Interviewer: How does an antibody grip a site made mostly of loops, where charged side chains lie among leucines and aromatic rings? Our target is a RidA family protein from Actinomycetes.

Its sequence: MTASAPTGPAQARHPYSPVRETPNGFVFISGQLGLAGDALVAGGVAGQTRQAFSNLRTRLASAGLGLEDVVKITVYLVSMSDRGAMDEVYQRSLPEPLPARTCVAVAELPYGARVELDAIAVRSPKA

The starting Fv: VH: QVELVQSGAEVKKPGESLKISCKGSGYTFTYHYIGWVRQAPGKGLEWMGEIYTGNGKTEYSPSFQGQVTISADKSISTAYLQWSSLKASDTAMYYCARSMLMSNAFSYWGQGTLVTVSS VL: DIALTQPASVSGSPGQSITISCTGTSSDGRRIDQVSWYQQHPGKAPKLMIYEFFLRASGVSNRFSGSKSGNTASLTISGLQAEDEADYYCSSYPGRYDPPVFGGGTKLTVL

Designer: It has to combine charge pairing with nonpolar packing. Initially, CDR-H3 lies against target Leu33, Leu35 and Tyr111, while salt bridges reach target Arg13, Asp38 and Arg59. Numbering is sequential along each chain. Structures and outcomes are all computed: prediction, not an assay, decides each verdict.

Interviewer: Heavy-chain Tyr31 rests on target Tyr111, and light-chain Tyr93 on target Arg13. Does heavy-chain Y31H with light-chain Y93E give better affinity than the start?

Designer: No, far poorer predicted affinity, so the start remains the incumbent, our best so far. No reliable binding arrangement emerges, and neither mutation can be blamed alone.

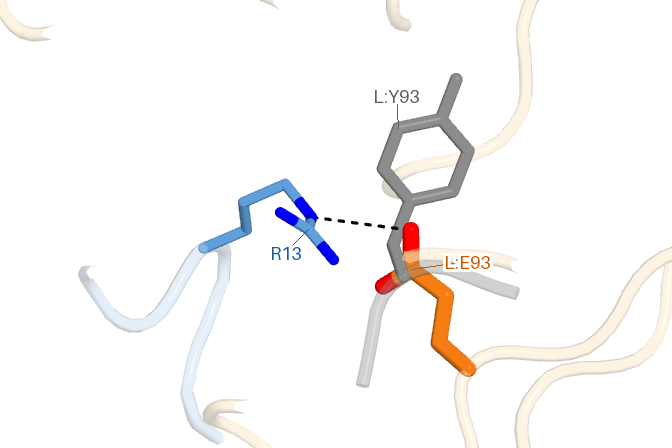
Light-chain Y93E beside target Arg13, with the old side chain gray, the new orange and the target blue. The close-ups each come from a single predicted structure, whose polar contacts are dashed; the discussion ignores those that don't recur across predictions.

Interviewer: Heavy-chain Glu50 forms a salt bridge with target Arg13; light-chain Pro99 has no consistent contact. Which way does binding move with E50D and P99Q?

Designer: Upward, in the prediction, and both are carried forward. Asp50 only grazes target Ala12 and Arg13, and Gln99 finds no regular partner. The antibody shifts: heavy-chain Glu59 takes over the Arg13 bridge, heavy-chain Tyr33 meets Ala12, and the heavy-chain Met102 backbone hydrogen-bonds to target Arg59. These gains may outweigh heavy-chain Asn104 and Phe106 leaving Arg13, though neither mutation earns separate credit.

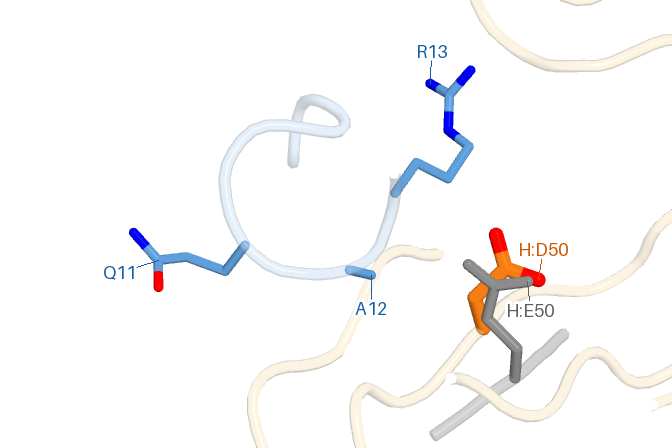
Heavy-chain E50D with target Gln11, Ala12 and Arg13.

Interviewer: Does heavy-chain Y31E, replacing the ring against target Tyr111, raise, lower or preserve binding?

Designer: It lowers predicted binding. Glu31 still touches Tyr111, but probably replaces ring-to-ring packing imperfectly.

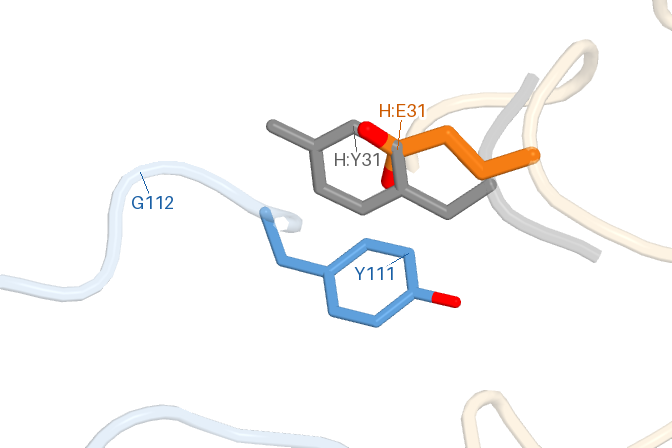
Heavy-chain Y31E with target Tyr111 and Gly112.

Interviewer: The heavy-chain Ser103 backbone hydrogen-bonds to target His14, and light-chain Pro100 leans on target Arg13. Better or worse after S103R and P100D?

Designer: Much worse, as modelled, with no dependable placement. Added bulk or the loss of proline's rigidity could disturb these loops.

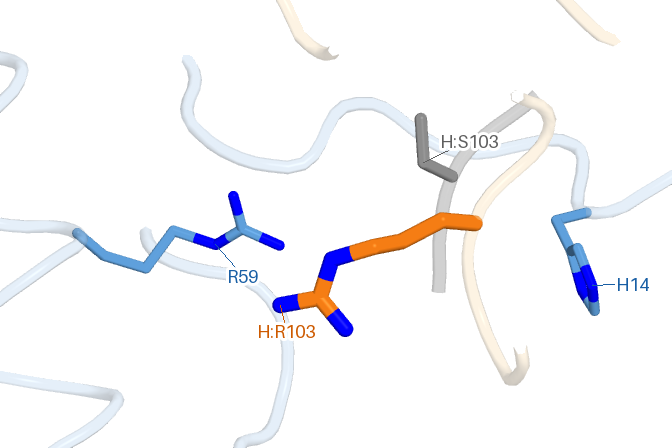
Heavy-chain S103R with target His14 and Arg59.

Interviewer: Heavy-chain Met102 nestles among target Leu33, Leu35 and Tyr111; light-chain Arg96 touches target Pro9 and Pro15. Do M102W and R96I improve on the incumbent?

Designer: No, computed affinity is far poorer. The complex is too uncertain to read contacts from. Tryptophan may be too bulky, but the light-chain change could also matter.

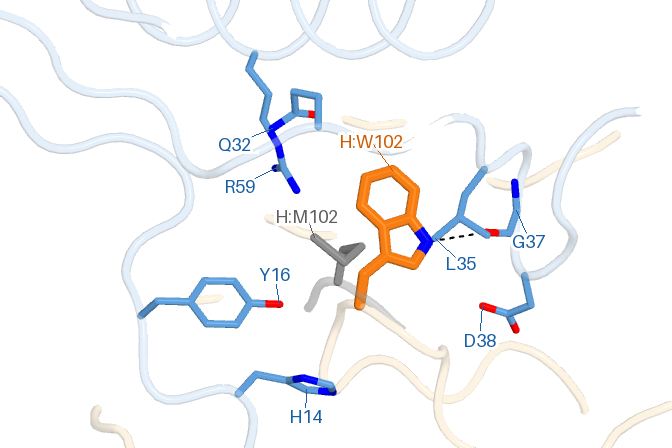
Heavy-chain M102W with target Tyr16, Leu35 and Arg59.

Interviewer: Where does binding go with heavy-chain M102K alone, in that same cluster?

Designer: Sharply downward in the prediction, with no settled arrangement. Lysine is flexible like methionine, but its charge is probably costly among nonpolar neighbours.

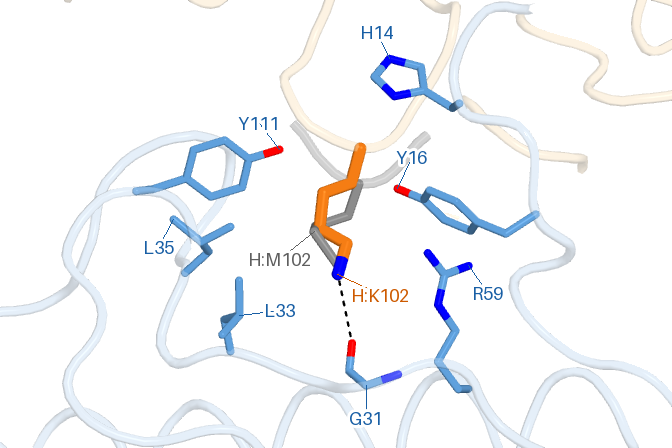
Heavy-chain M102K with target Leu33, Leu35 and Tyr111.

Interviewer: Heavy-chain Ser103 bonds to target His14, while light-chain Gly95 just brushes target Arg13. What do S103N and G95W do to binding?

Designer: They greatly lower predicted binding and leave the contacts uncertain. Both enlarge small residues, so crowding at either is plausible.

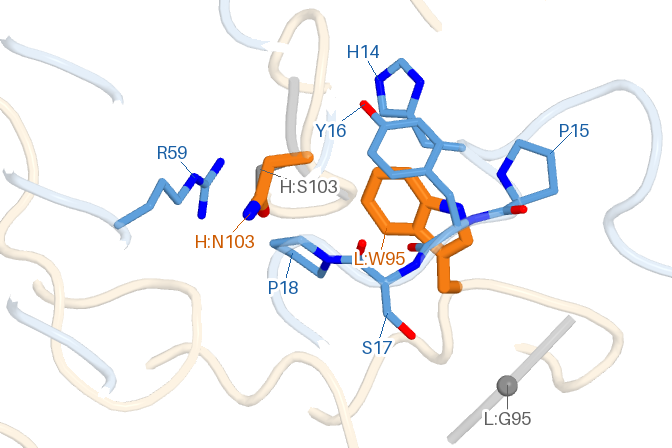
Light-chain G95W and heavy-chain S103N, laid onto the incumbent's pose, with target His14, Pro15 and Arg59.

Interviewer: Would it bind better or worse after heavy-chain Y31A, which removes the ring facing target Tyr111?

Designer: Far worse is the expectation, and no convincing complex forms. A methyl group presumably cannot supply the ring's packing surface.

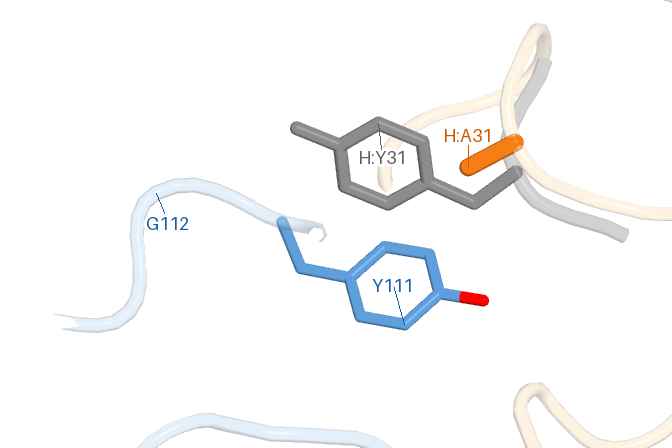
Heavy-chain Y31A with target Tyr111 and Gly112.

Interviewer: Heavy-chain M102G removes the side chain touching the target's leucines. Is affinity better?

Designer: No, it is predicted to be much poorer, with the antibody's position unresolved. Glycine likely leaves a gap and loosens the loop.

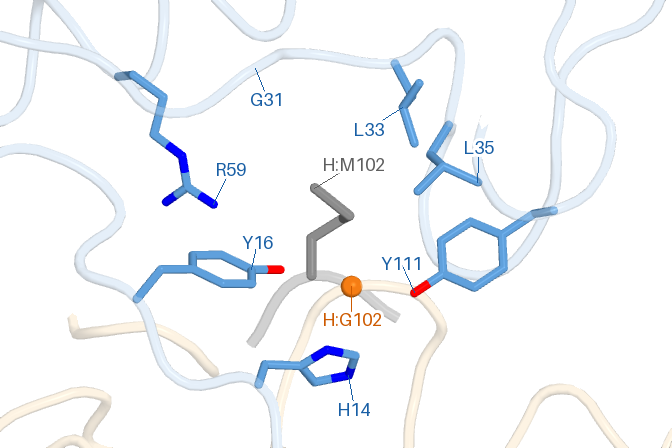
Heavy-chain M102G with target Leu33, Leu35 and Tyr111.

Interviewer: Heavy-chain Met100 bonds through its backbone to target His14. Which way does binding move with M100L plus heavy-chain M102R, at the leucine contact?

Designer: Steeply downward, as computed, without a trustworthy structure. Arginine may share lysine's difficulty, although this step doesn't isolate it.

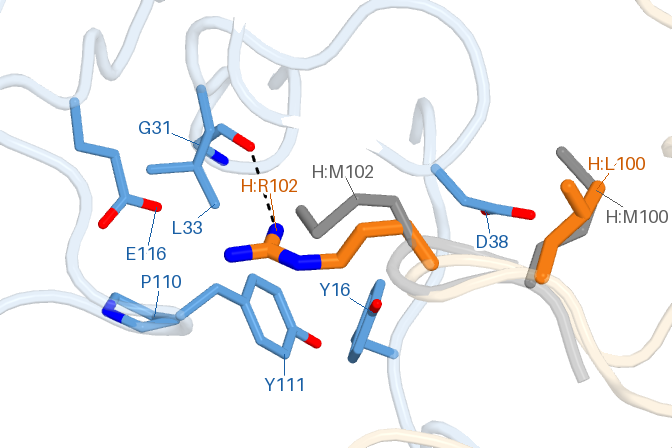
Heavy-chain M102R and M100L with target Leu33, Asp38 and Tyr111.

Interviewer: Heavy-chain Leu101 presses on target Leu35, Asp38 and Tyr111, with backbone bonds to target His14, Asp38 and Tyr111. Does L101M raise, lower or preserve binding?

Designer: It lowers modelled binding. Methionine keeps the packing partners, but the Asp38 bond disappears, as does the bond from heavy-chain Met102 to target Arg59. Leucine's branched shape may position the backbone better.

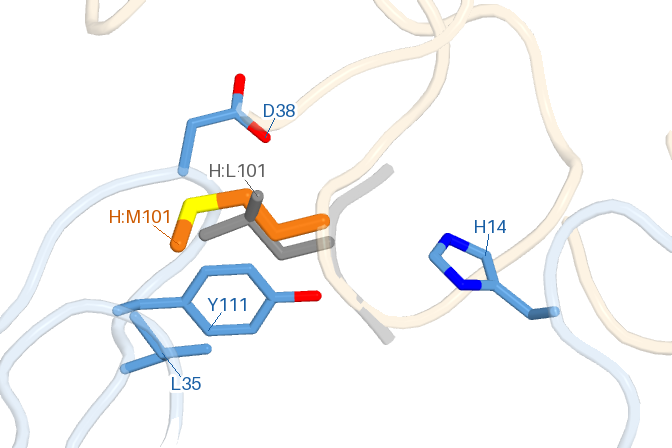
Heavy-chain L101M with target His14, Leu35, Asp38 and Tyr111.

Interviewer: Better or worse with heavy-chain M102E, where methionine meets the target's leucines and Tyr111?

Designer: Far worse, by prediction. Glu102 touches Tyr111 and hydrogen-bonds to it and target Tyr16, but loses both leucines and target Arg59. The antibody shifts, and heavy-chain Met100 and Leu101 lose their bonds to target His14. The new polar contacts apparently cannot compensate.

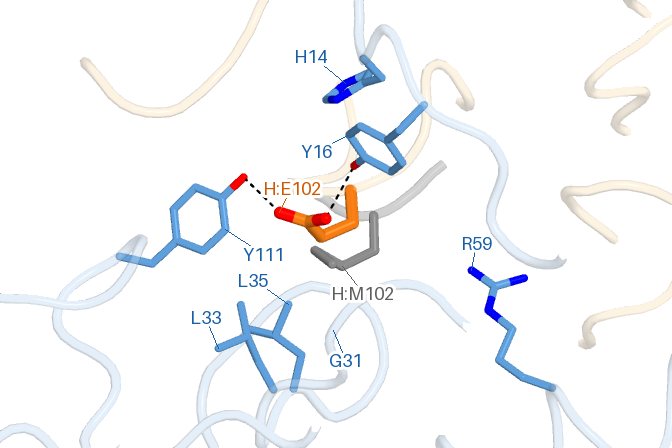
Heavy-chain M102E with target Tyr16, Leu33, Leu35 and Tyr111.

Interviewer: Does heavy-chain Y31I, at the contact with target Tyr111, beat the incumbent?

Designer: No, expected affinity is much poorer. Ile31 still meets Tyr111, while light-chain Gln34 loses target Pro18. The contacts don't explain so large a drop, but hydrophobicity alone seems insufficient, since glutamate costs less.

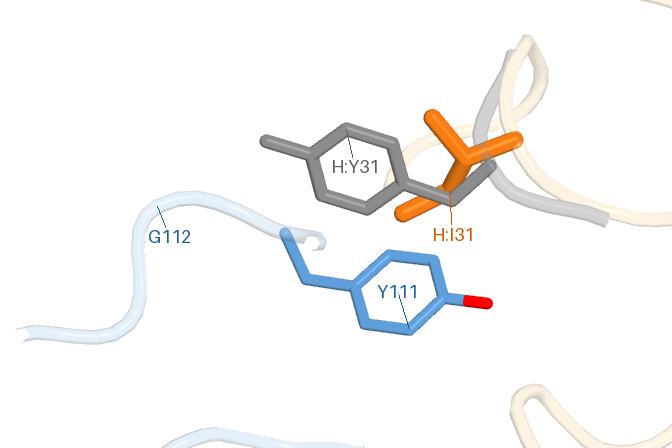
Heavy-chain Y31I with target Tyr111 and Gly112.

Interviewer: Heavy-chain Tyr52 lies against target Ala12. Which direction does Y52S take binding?

Designer: Upward, as predicted, making this the new incumbent. Ser52 still touches Ala12, and heavy-chain Lys57 leaves target Gln11. No new contact explains the gain; perhaps a smaller residue accommodates the target loop more easily.

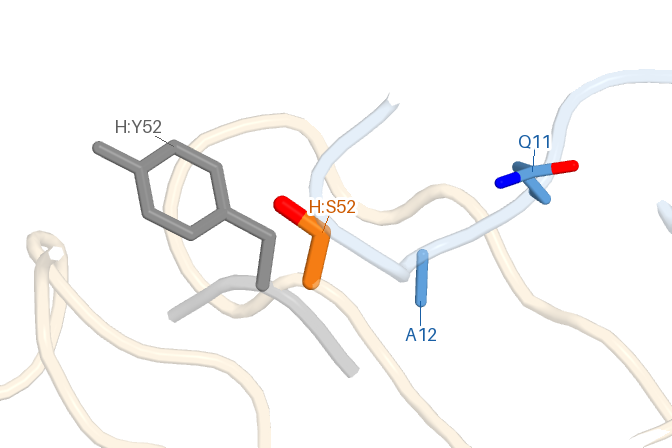
Heavy-chain Y52S with target Gln11 and Ala12.

Interviewer: Heavy-chain Tyr33 spans target Ala12, Arg13 and His14, and light-chain Tyr93 touches Arg13. Do Y33I and Y93E raise, lower or preserve binding?

Designer: They lower predicted binding. Both positions keep their partners, and Glu93 and heavy-chain Asp50 gain salt bridges to Arg13. However, heavy-chain Glu59 loses its bridge, and heavy-chain Met102 loses target Arg59 and Tyr111 while gaining Leu35. Rearranging around Arg13 may cost more than it returns.

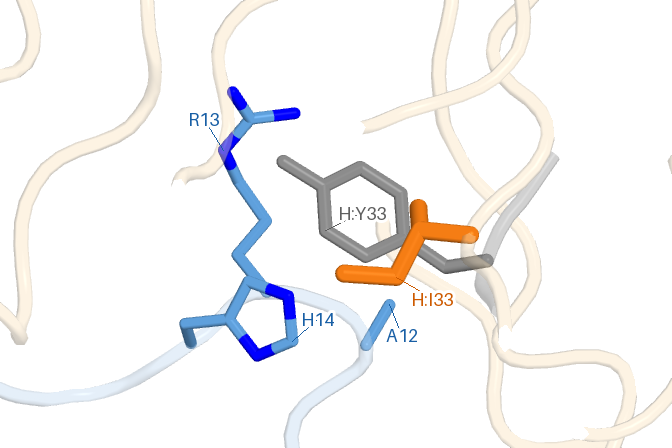
Heavy-chain Y33I with target Ala12, Arg13 and His14.

Interviewer: Which design comes out best overall?

Designer: The one carrying heavy-chain E50D and Y52S with light-chain P99Q. It is predicted to bind better than the start, with moderate confidence in its interface.

Its sequence: VH: QVELVQSGAEVKKPGESLKISCKGSGYTFTYHYIGWVRQAPGKGLEWMGDISTGNGKTEYSPSFQGQVTISADKSISTAYLQWSSLKASDTAMYYCARSMLMSNAFSYWGQGTLVTVSS VL: DIALTQPASVSGSPGQSITISCTGTSSDGRRIDQVSWYQQHPGKAPKLMIYEFFLRASGVSNRFSGSKSGNTASLTISGLQAEDEADYYCSSYPGRYDQPVFGGGTKLTVL

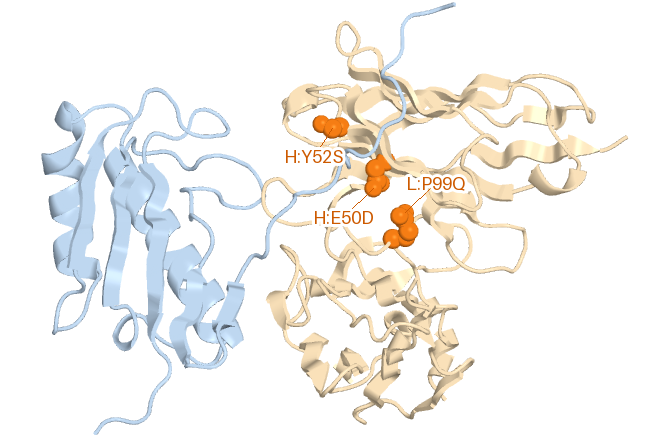
The final complex, with the target pale blue, the binder pale orange and the side chains changed from the start as orange spheres.

Interviewer: So what does this target want from a binder?

Designer: The predictions favor heavy-chain Leu101 and Met102 as nonpolar anchors against target Leu33, Leu35 and Tyr111, with heavy-chain Tyr31 adding a ring and the CDR-H3 backbone bonding to target His14. They retain complementary charges: heavy-chain Glu59 for target Arg13, heavy-chain Arg98 for target Asp38, and light-chain Glu52 for target Arg59. Beside target Ala12, they prefer a small serine to tyrosine at heavy-chain 52.

They disfavor charge or glycine at heavy-chain 102, methionine at 101, and losing the ring at 31. More tentatively, because those mutations come paired, they favor keeping heavy-chain Ser103 and light-chain Gly95 small, and leaving heavy-chain Tyr33 and light-chain Tyr93 against target Arg13.